The target was a bacterial lasso peptide biosynthesis chaperone of the PqqD family: MTNIGMSTQIERNSEVVEALIDGETVMMDIESGNYYGLDLIATRIWQLIEKPLSVQAICSQLLSEYDVSEEQCHQDVIDFINQMAQVRTVTIA

We started from this 67-residue minibinder: QKDKETLRLYISNSTFRLFEISELDKEEIIEIVYALLKSFFSKENSSEEKIEKFYERAEKLIEKVLQ

Here is the predicted structure of the unmutated complex.
Amino acid sequence: MTNIGMSTQIERNSEVVEALIDGETVMMDIESGNYYGLDLIATRIWQLIEKPLSVQAICSQLLSEYDVSEEQCHQDVIDFINQMAQVRTVTIA
Amino acid sequence: QKDKETLRLYISNSTFRLFEISELDKEEIIEIVYALLKSFFSKENSSEEKIEKFYERAEKLIEKVLQ
């Protein structure tokens, strides 16, 4: 996954169990036993990819919900998805 | 509406973290176990292997509460 573009599809790792606590997400990777916390914004992205979704679609939805420039949104989403993929909470198609 | 600073903090450092069970106090572990159990069993179960692994992880969390 050396390069993520706007058409890249993002999918949840099915081995991750997650739950919402006070608007934030707690995750557990069943295979590794590692736990992760997501803040409010990360939680929103996680909710958006309940079904596989492209980077473009994630960004379009966030732009409608948050006061952020298109360029900043694209960069932030790509950076976040890279981080999630590195710890195996999502897969990239 | 959220602003650019909120989204930016989300990406940089505090949006996403790895933690160890040994770093949590008992009340935090109980809340997490309860939330994860509810979530896992409110969804359509996948495989017996996944169910067994989930139970193993949940048992370890519960054991920490009991200590």

The binder's short strand, F16 to L18, lay along the target's strand around Y35, Y36 and G37. Two binder helices covered the neighbouring target surface, including V17, I21, V26, M28 and I30. All the structures and binding outcomes here came from computation, not measurement. Each mutant was compared with the best design up to that point, the parent sequence.

## Mutant 1

We began with Y10→I and E31→I, flagged as a possible no-op for predicted affinity. Y10 had only grazed the target's I41, whereas I10 packed against I41 and D39. I31 still touched the target's I21, without a negative charge beside its D22. Neither apparent benefit showed in the outcome.

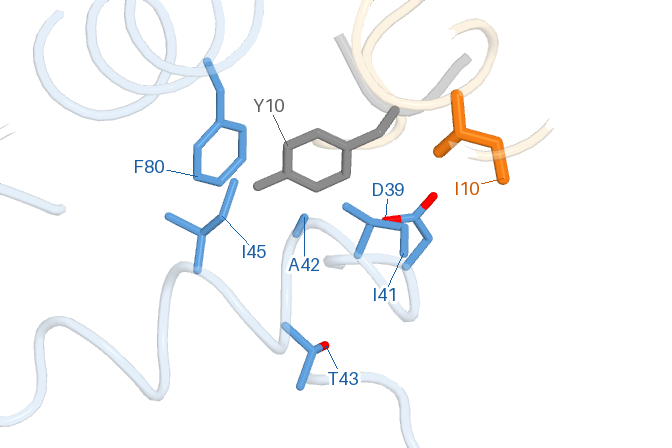
Y10→I near target D39 and I41, with the old side chain gray, the new one orange and target residues blue. In every panel, a dashed line is a polar contact in that particular model; the text counts only contacts that most of the models share.

## Mutant 2

With L18→M and A35→I, predicted binding diminished. L18 had rested on the target's N34 and Y36, and A35 on its I21. Isoleucine may have crowded alanine's space, but the mutant could not be placed reliably, leaving the cause open.

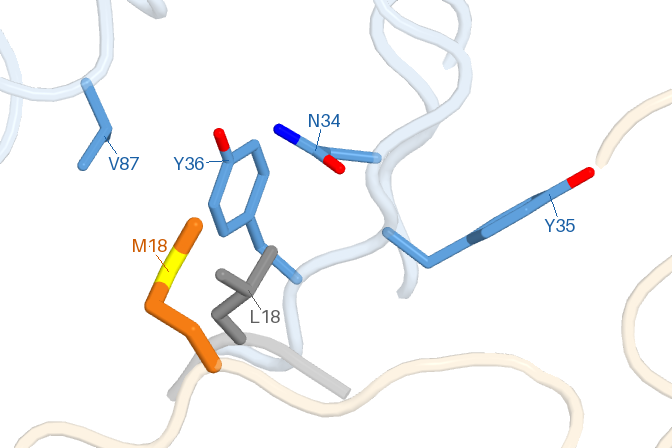
L18→M, overlaid on the parent's pose, near target N34, Y35 and Y36.

## Mutant 3

Swapping in D3→N left an equally good predicted binder. D3, in the first helix, had no lasting contact, and N3 merely brushed the target's Y66, so this charge seemed to matter little.

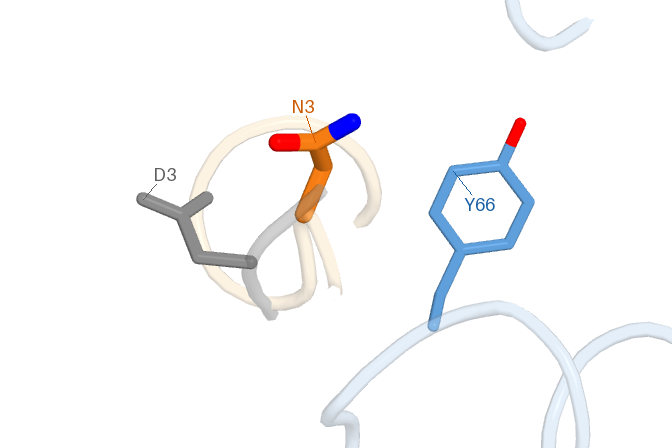
D3→N beside target Y66, with the parent overlaid on the mutant's pose.

## Mutant 4

F16→K with F19→W was flagged as making little difference to predicted affinity. Yet the pose shifted. K16 gave up phenylalanine's packing on the target's Y36, L38, Q83, M84 and V87, and W19 only skimmed the target's Y35, where F19 had packed on Y35 and Y36. New contacts from the binder's K4 and L7 may have compensated.

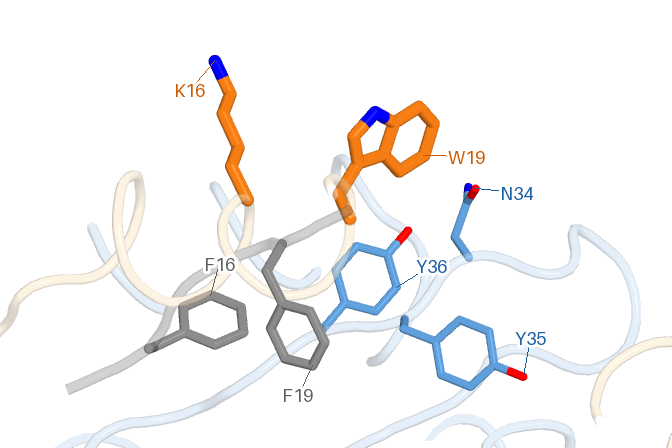
F16→K and F19→W near target N34, Y35 and Y36, with the parent overlaid on the mutant's pose.

## Mutant 5

With R17→Q and K50→R, predicted binding was preserved. Position 17 lost its backbone hydrogen bond to the target's G37. In the third helix, position 50 traded contacts with the target's S14 and I30 for a salt bridge to its E15. Losses and gain may have cancelled.

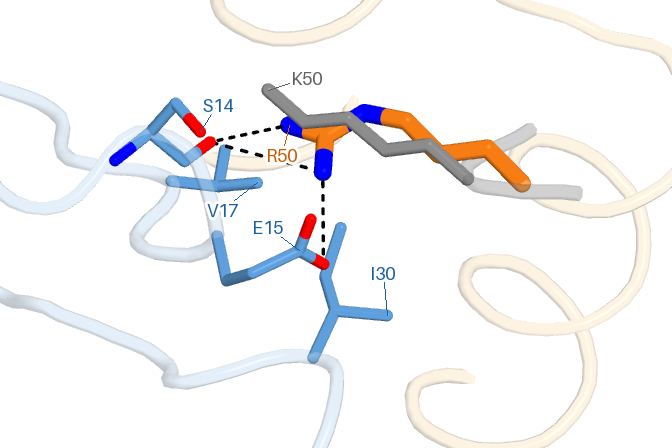
K50→R near target S14, E15, V17 and I30.

## Mutant 6

Swapping in T6→V, F19→V, I32→V and L36→Q gave a weaker predicted binder, with no dependable pose. T6 had been clear of the target, but F19 had covered its Y35 and Y36, I32 its V26, and L36 its V17, E18 and Y35. Smaller or more polar side chains plausibly thinned this hydrophobic layer.

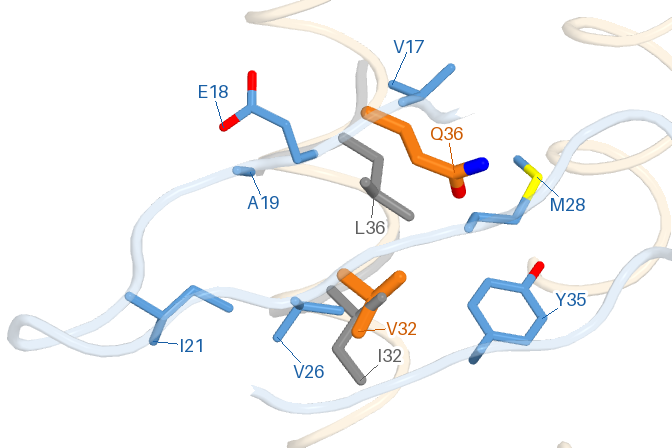
L36→Q and I32→V, overlaid on the parent's pose, near target V17, V26 and Y35.

## Mutant 7

Q1→W, K2→W, L7→F and R57→S together were flagged as roughly neutral for predicted affinity. The binder adopted a different pose. Positions 1, 2 and 7, previously free, put their rings against the target's helical face, around I41, D76 and F80. S57 lacked arginine's hydrogen bonds to the target's I30 and E31 backbone and contacted its M28 and Y35. This was another arrangement, with no net advantage.

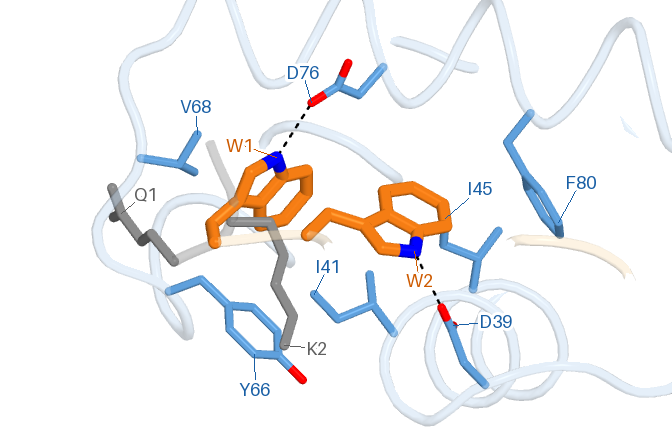
Q1→W and K2→W near target I41, Y66, D76 and F80, with the parent overlaid on the mutant's pose.

## Mutant 8

With K4→N, predicted binding held steady. The lysine had hardly reached the target's D67 and the asparagine made no stable contact, so there was apparently little to lose.

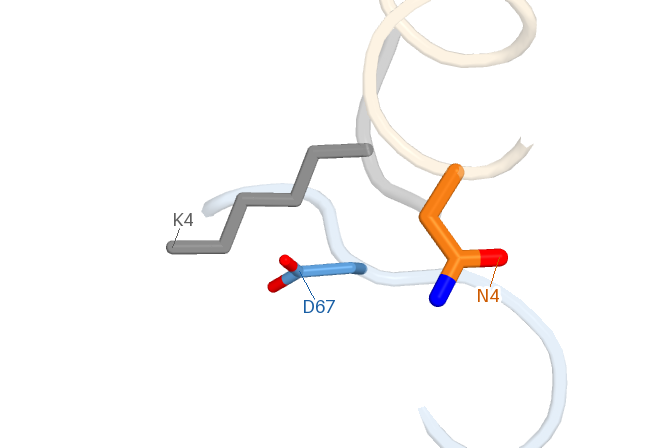
K4→N near target D67, with the parent overlaid on the mutant's pose.

## Mutant 9

Swapping in F16→I and L18→K made a far stronger predicted binder, our new parent sequence. I16 kept the target's Y36, L38 and Q83, and touched F80 in place of M84 and V87. K18 lay on the target's N34 and Y36, as leucine had. Branched isoleucine suits a strand, and lysine's long stem can pack while its charge stays in water. Still, the contacts hardly explained so large a gain, and neither edit was tested alone.

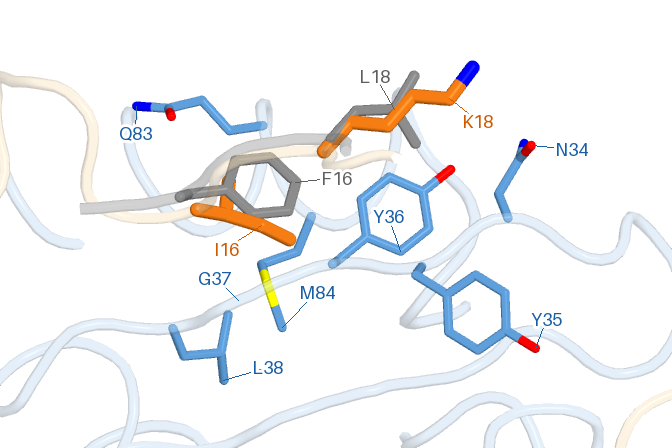
F16→I and L18→K near target N34, Y36, L38 and Q83.

## Mutant 10

F19→I was flagged as a predicted affinity gain and joined the parent sequence. Both residues packed on the target's V26, Y35, Y36 and G37 and made a backbone hydrogen bond to Y35. With those contacts unchanged, we can only infer that isoleucine fitted the end of the strand better.

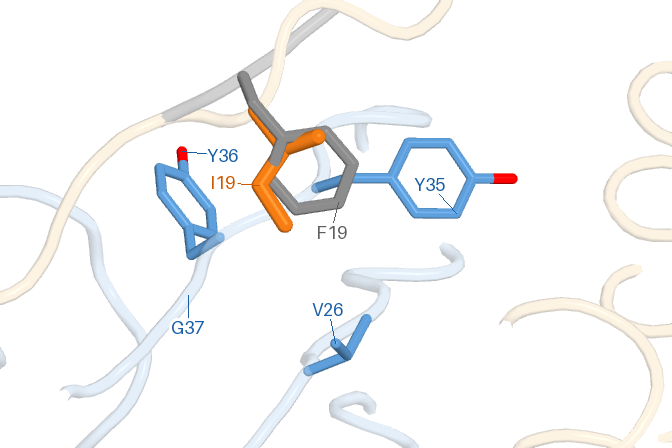
F19→I against target V26, Y35, Y36 and G37.

## Mutant 11

With N13→R, predicted binding stayed about the same. Neither side chain at this loop position engaged the target consistently, so the new charge evidently had no partner.

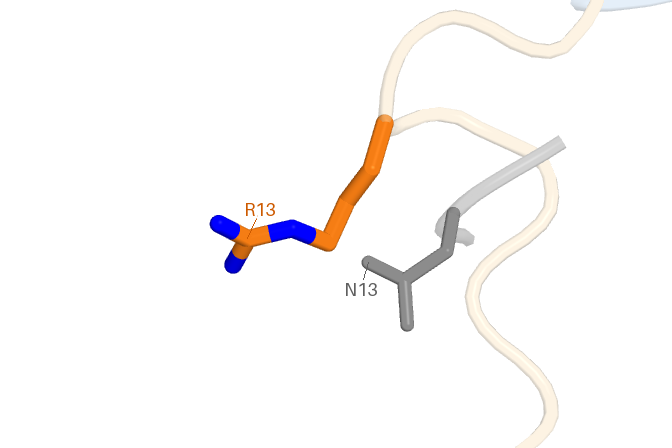
N13→R, with no target residue close enough to draw.

## Mutant 12

Swapping in L7→E and R57→F left a much weaker predicted binder. L7 had packed on the target's Y66, while E7 brought a like charge near its D67. F57 still covered the target's M28 and G33 and gained a backbone bond to its Y35, but lost arginine's hydrogen bonds to its I30 and E31. Either edit could have been costly.

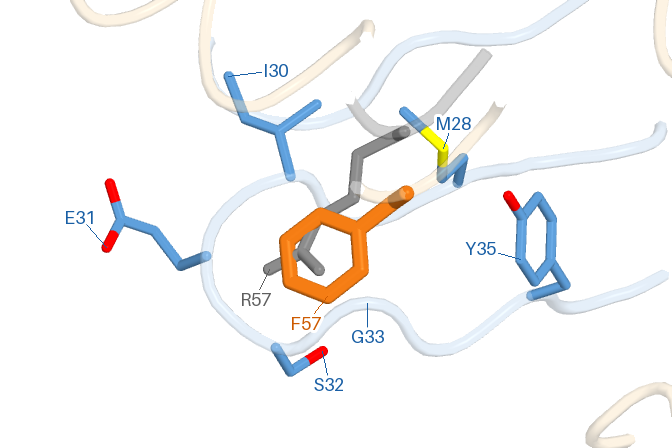
R57→F near target M28, I30, E31 and G33.

## Mutant 13

F54→W was flagged as a large predicted affinity loss. From the third helix, phenylalanine had packed on the target's V17, M28 and I30, but tryptophan retained only M28. This single edit suggested that the larger ring could not settle into that hydrophobic patch.

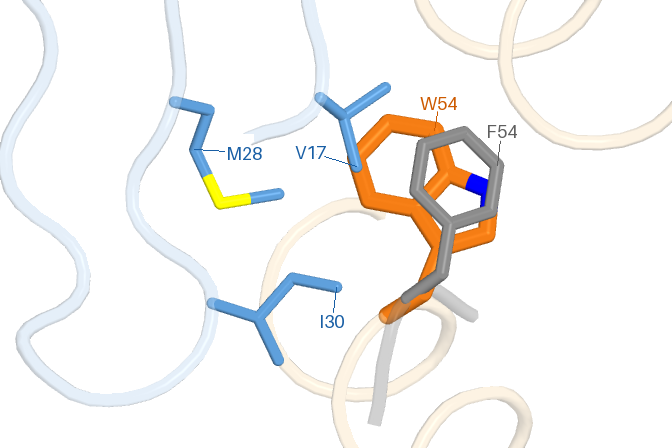
F54→W against target V17, M28 and I30.

## Mutant 14

With I16→R, E31→I, A35→K and K43→I, predicted binding fell sharply. R16 and K35 put positive charges against the target's L38 and I21, respectively, and I31 scarcely touched that I21. I43 lost the salt bridge to the target's E18, though it also removed a like charge near its R12. Poorly placed charges and the missing bridge were plausible, but inseparable, causes.

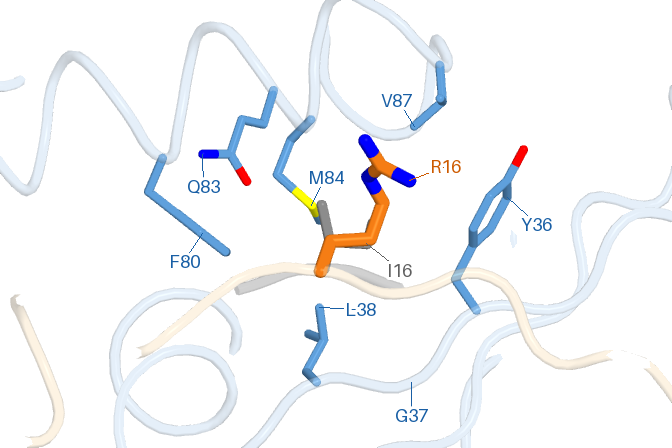
I16→R near target Y36, L38, M84 and V87.

## Mutant 15

Swapping in I11→Y, I21→L, L36→R and L61→Y gave a far weaker predicted binder that could not be positioned with confidence. I11 had touched the target's I41 and D76, and the binder's I21 and L61 its Y35. L36 had covered the target's V17 and M28, an unwelcoming surface for arginine, but no single edit could be blamed.

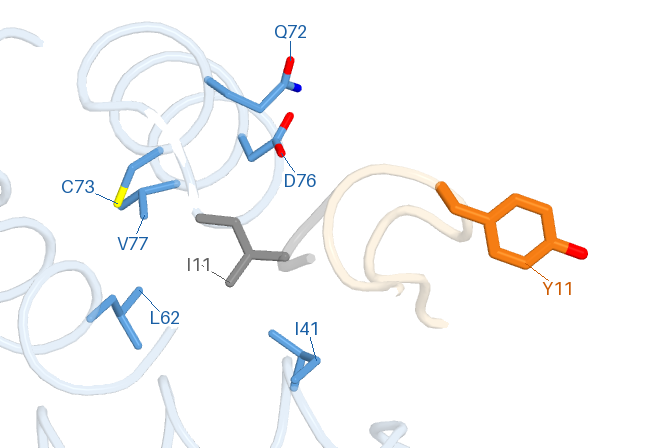
I11→Y, overlaid on the parent's pose, near target I41 and D76.

## Mutant 16

I11→Y, S14→F, E31→R and I32→L were flagged as a predicted affinity gain, and all passed into the parent sequence. Y11 packed on the target's I41, Y66 and V68 and hydrogen-bonded to its D76. Where serine had just grazed the target's D39, F14 nestled among its I41, A42, I45, V77 and F80. R31 turned repulsion from the target's D22 into a salt bridge, and L32 kept the contact with its V26. The binder's R8 also engaged the target's L63, E65 and Y66. The chemistry looked complementary, but the credit belonged to the set.

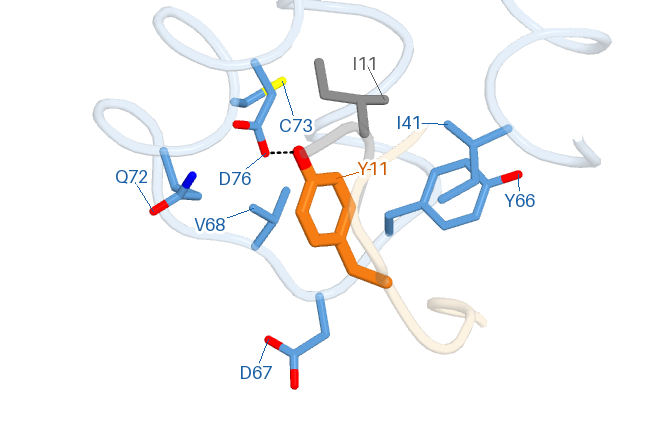
I11→Y near target I41, Y66, V68 and D76, with the parent overlaid on the mutant's pose.

## Mutant 17

With I19→W, predicted binding diminished. Tryptophan kept the packing on the target's Y35, Y36 and G37 and the backbone bond, and even touched its V26, although the binder's L36 lost Y35. The contacts offered no clear cause, but isoleucine had now outperformed both aromatic rings in single edits.

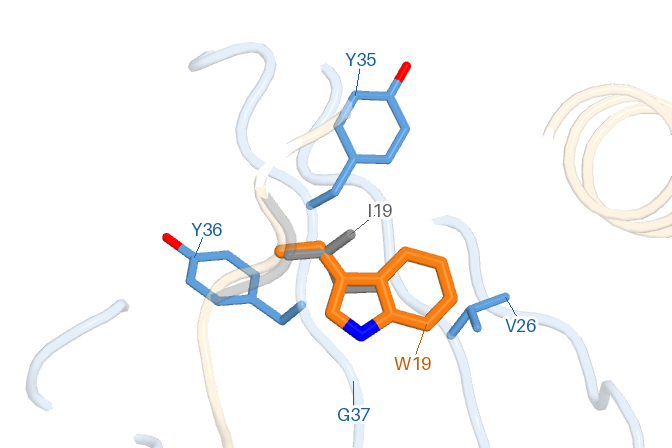
I19→W against target V26, Y35, Y36 and G37.

## Mutant 18

Swapping in L9→F, Y10→M, I16→V and L36→F left a weaker predicted binder. V16 and F36 touched more of the target than their predecessors. However, F9 lost leucine's backbone bonds to the target's E65 and D67, M10 lost tyrosine's faint contacts, and the binder's R8 let go of the target's L63, E65 and Y66. Releasing this loop probably outweighed the extra packing.

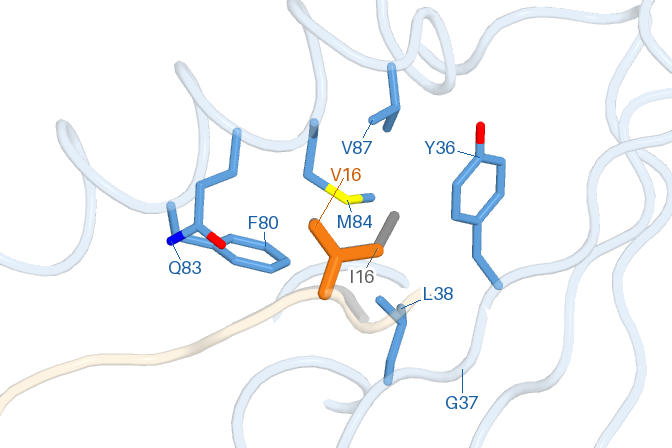
I16→V near target Y36, L38, F80, Q83 and M84.

## What the predictions favored

The best design was mutant 16, which carried I11→Y, S14→F, F16→I, L18→K, F19→I, E31→R and I32→L. It had a confidently modelled interface and far better predicted binding than the start: QKDKETLRLYYSNFTIRKIEISELDKEEIIRLVYALLKSFFSKENSSEEKIEKFYERAEKLIEKVLQ

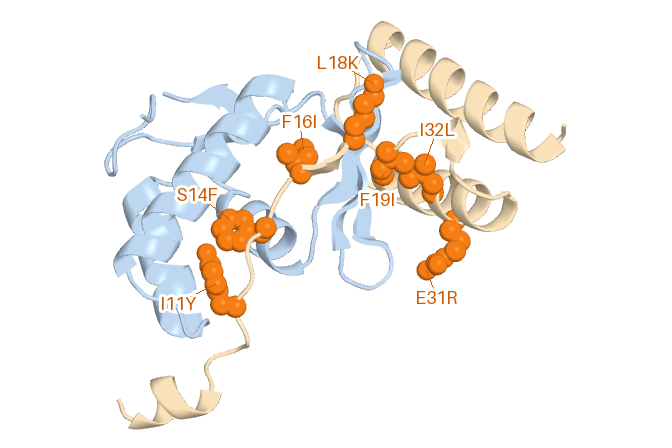
The final complex, with the target pale blue, the binder pale orange and side chains that differ from the start as orange spheres.

The predictions favored a binder that paired its backbone with the target's Y35 and G37, with isoleucine at binder positions 16 and 19 and lysine at 18. On the target's helical face, they favored aromatic side chains at binder positions 11 and 14, with R8 and L9 holding the target's E65 to D67 stretch. Over the target's V17, V26, M28 and I30, the binder's L32, L36 and F54 supplied hydrophobic cover. Around that, the binder's R31 and K43 met the target's D22 and E18, and R57 bonded to its backbone.

The clearest things to avoid, each tested alone, were tryptophan at binder positions 19 and 54. Combined edits also argued, less firmly, against charges on hydrophobic patches, an acid near the target's D67 and disturbing the binder's loop around L9. Extra contacts alone did not ensure better predicted binding.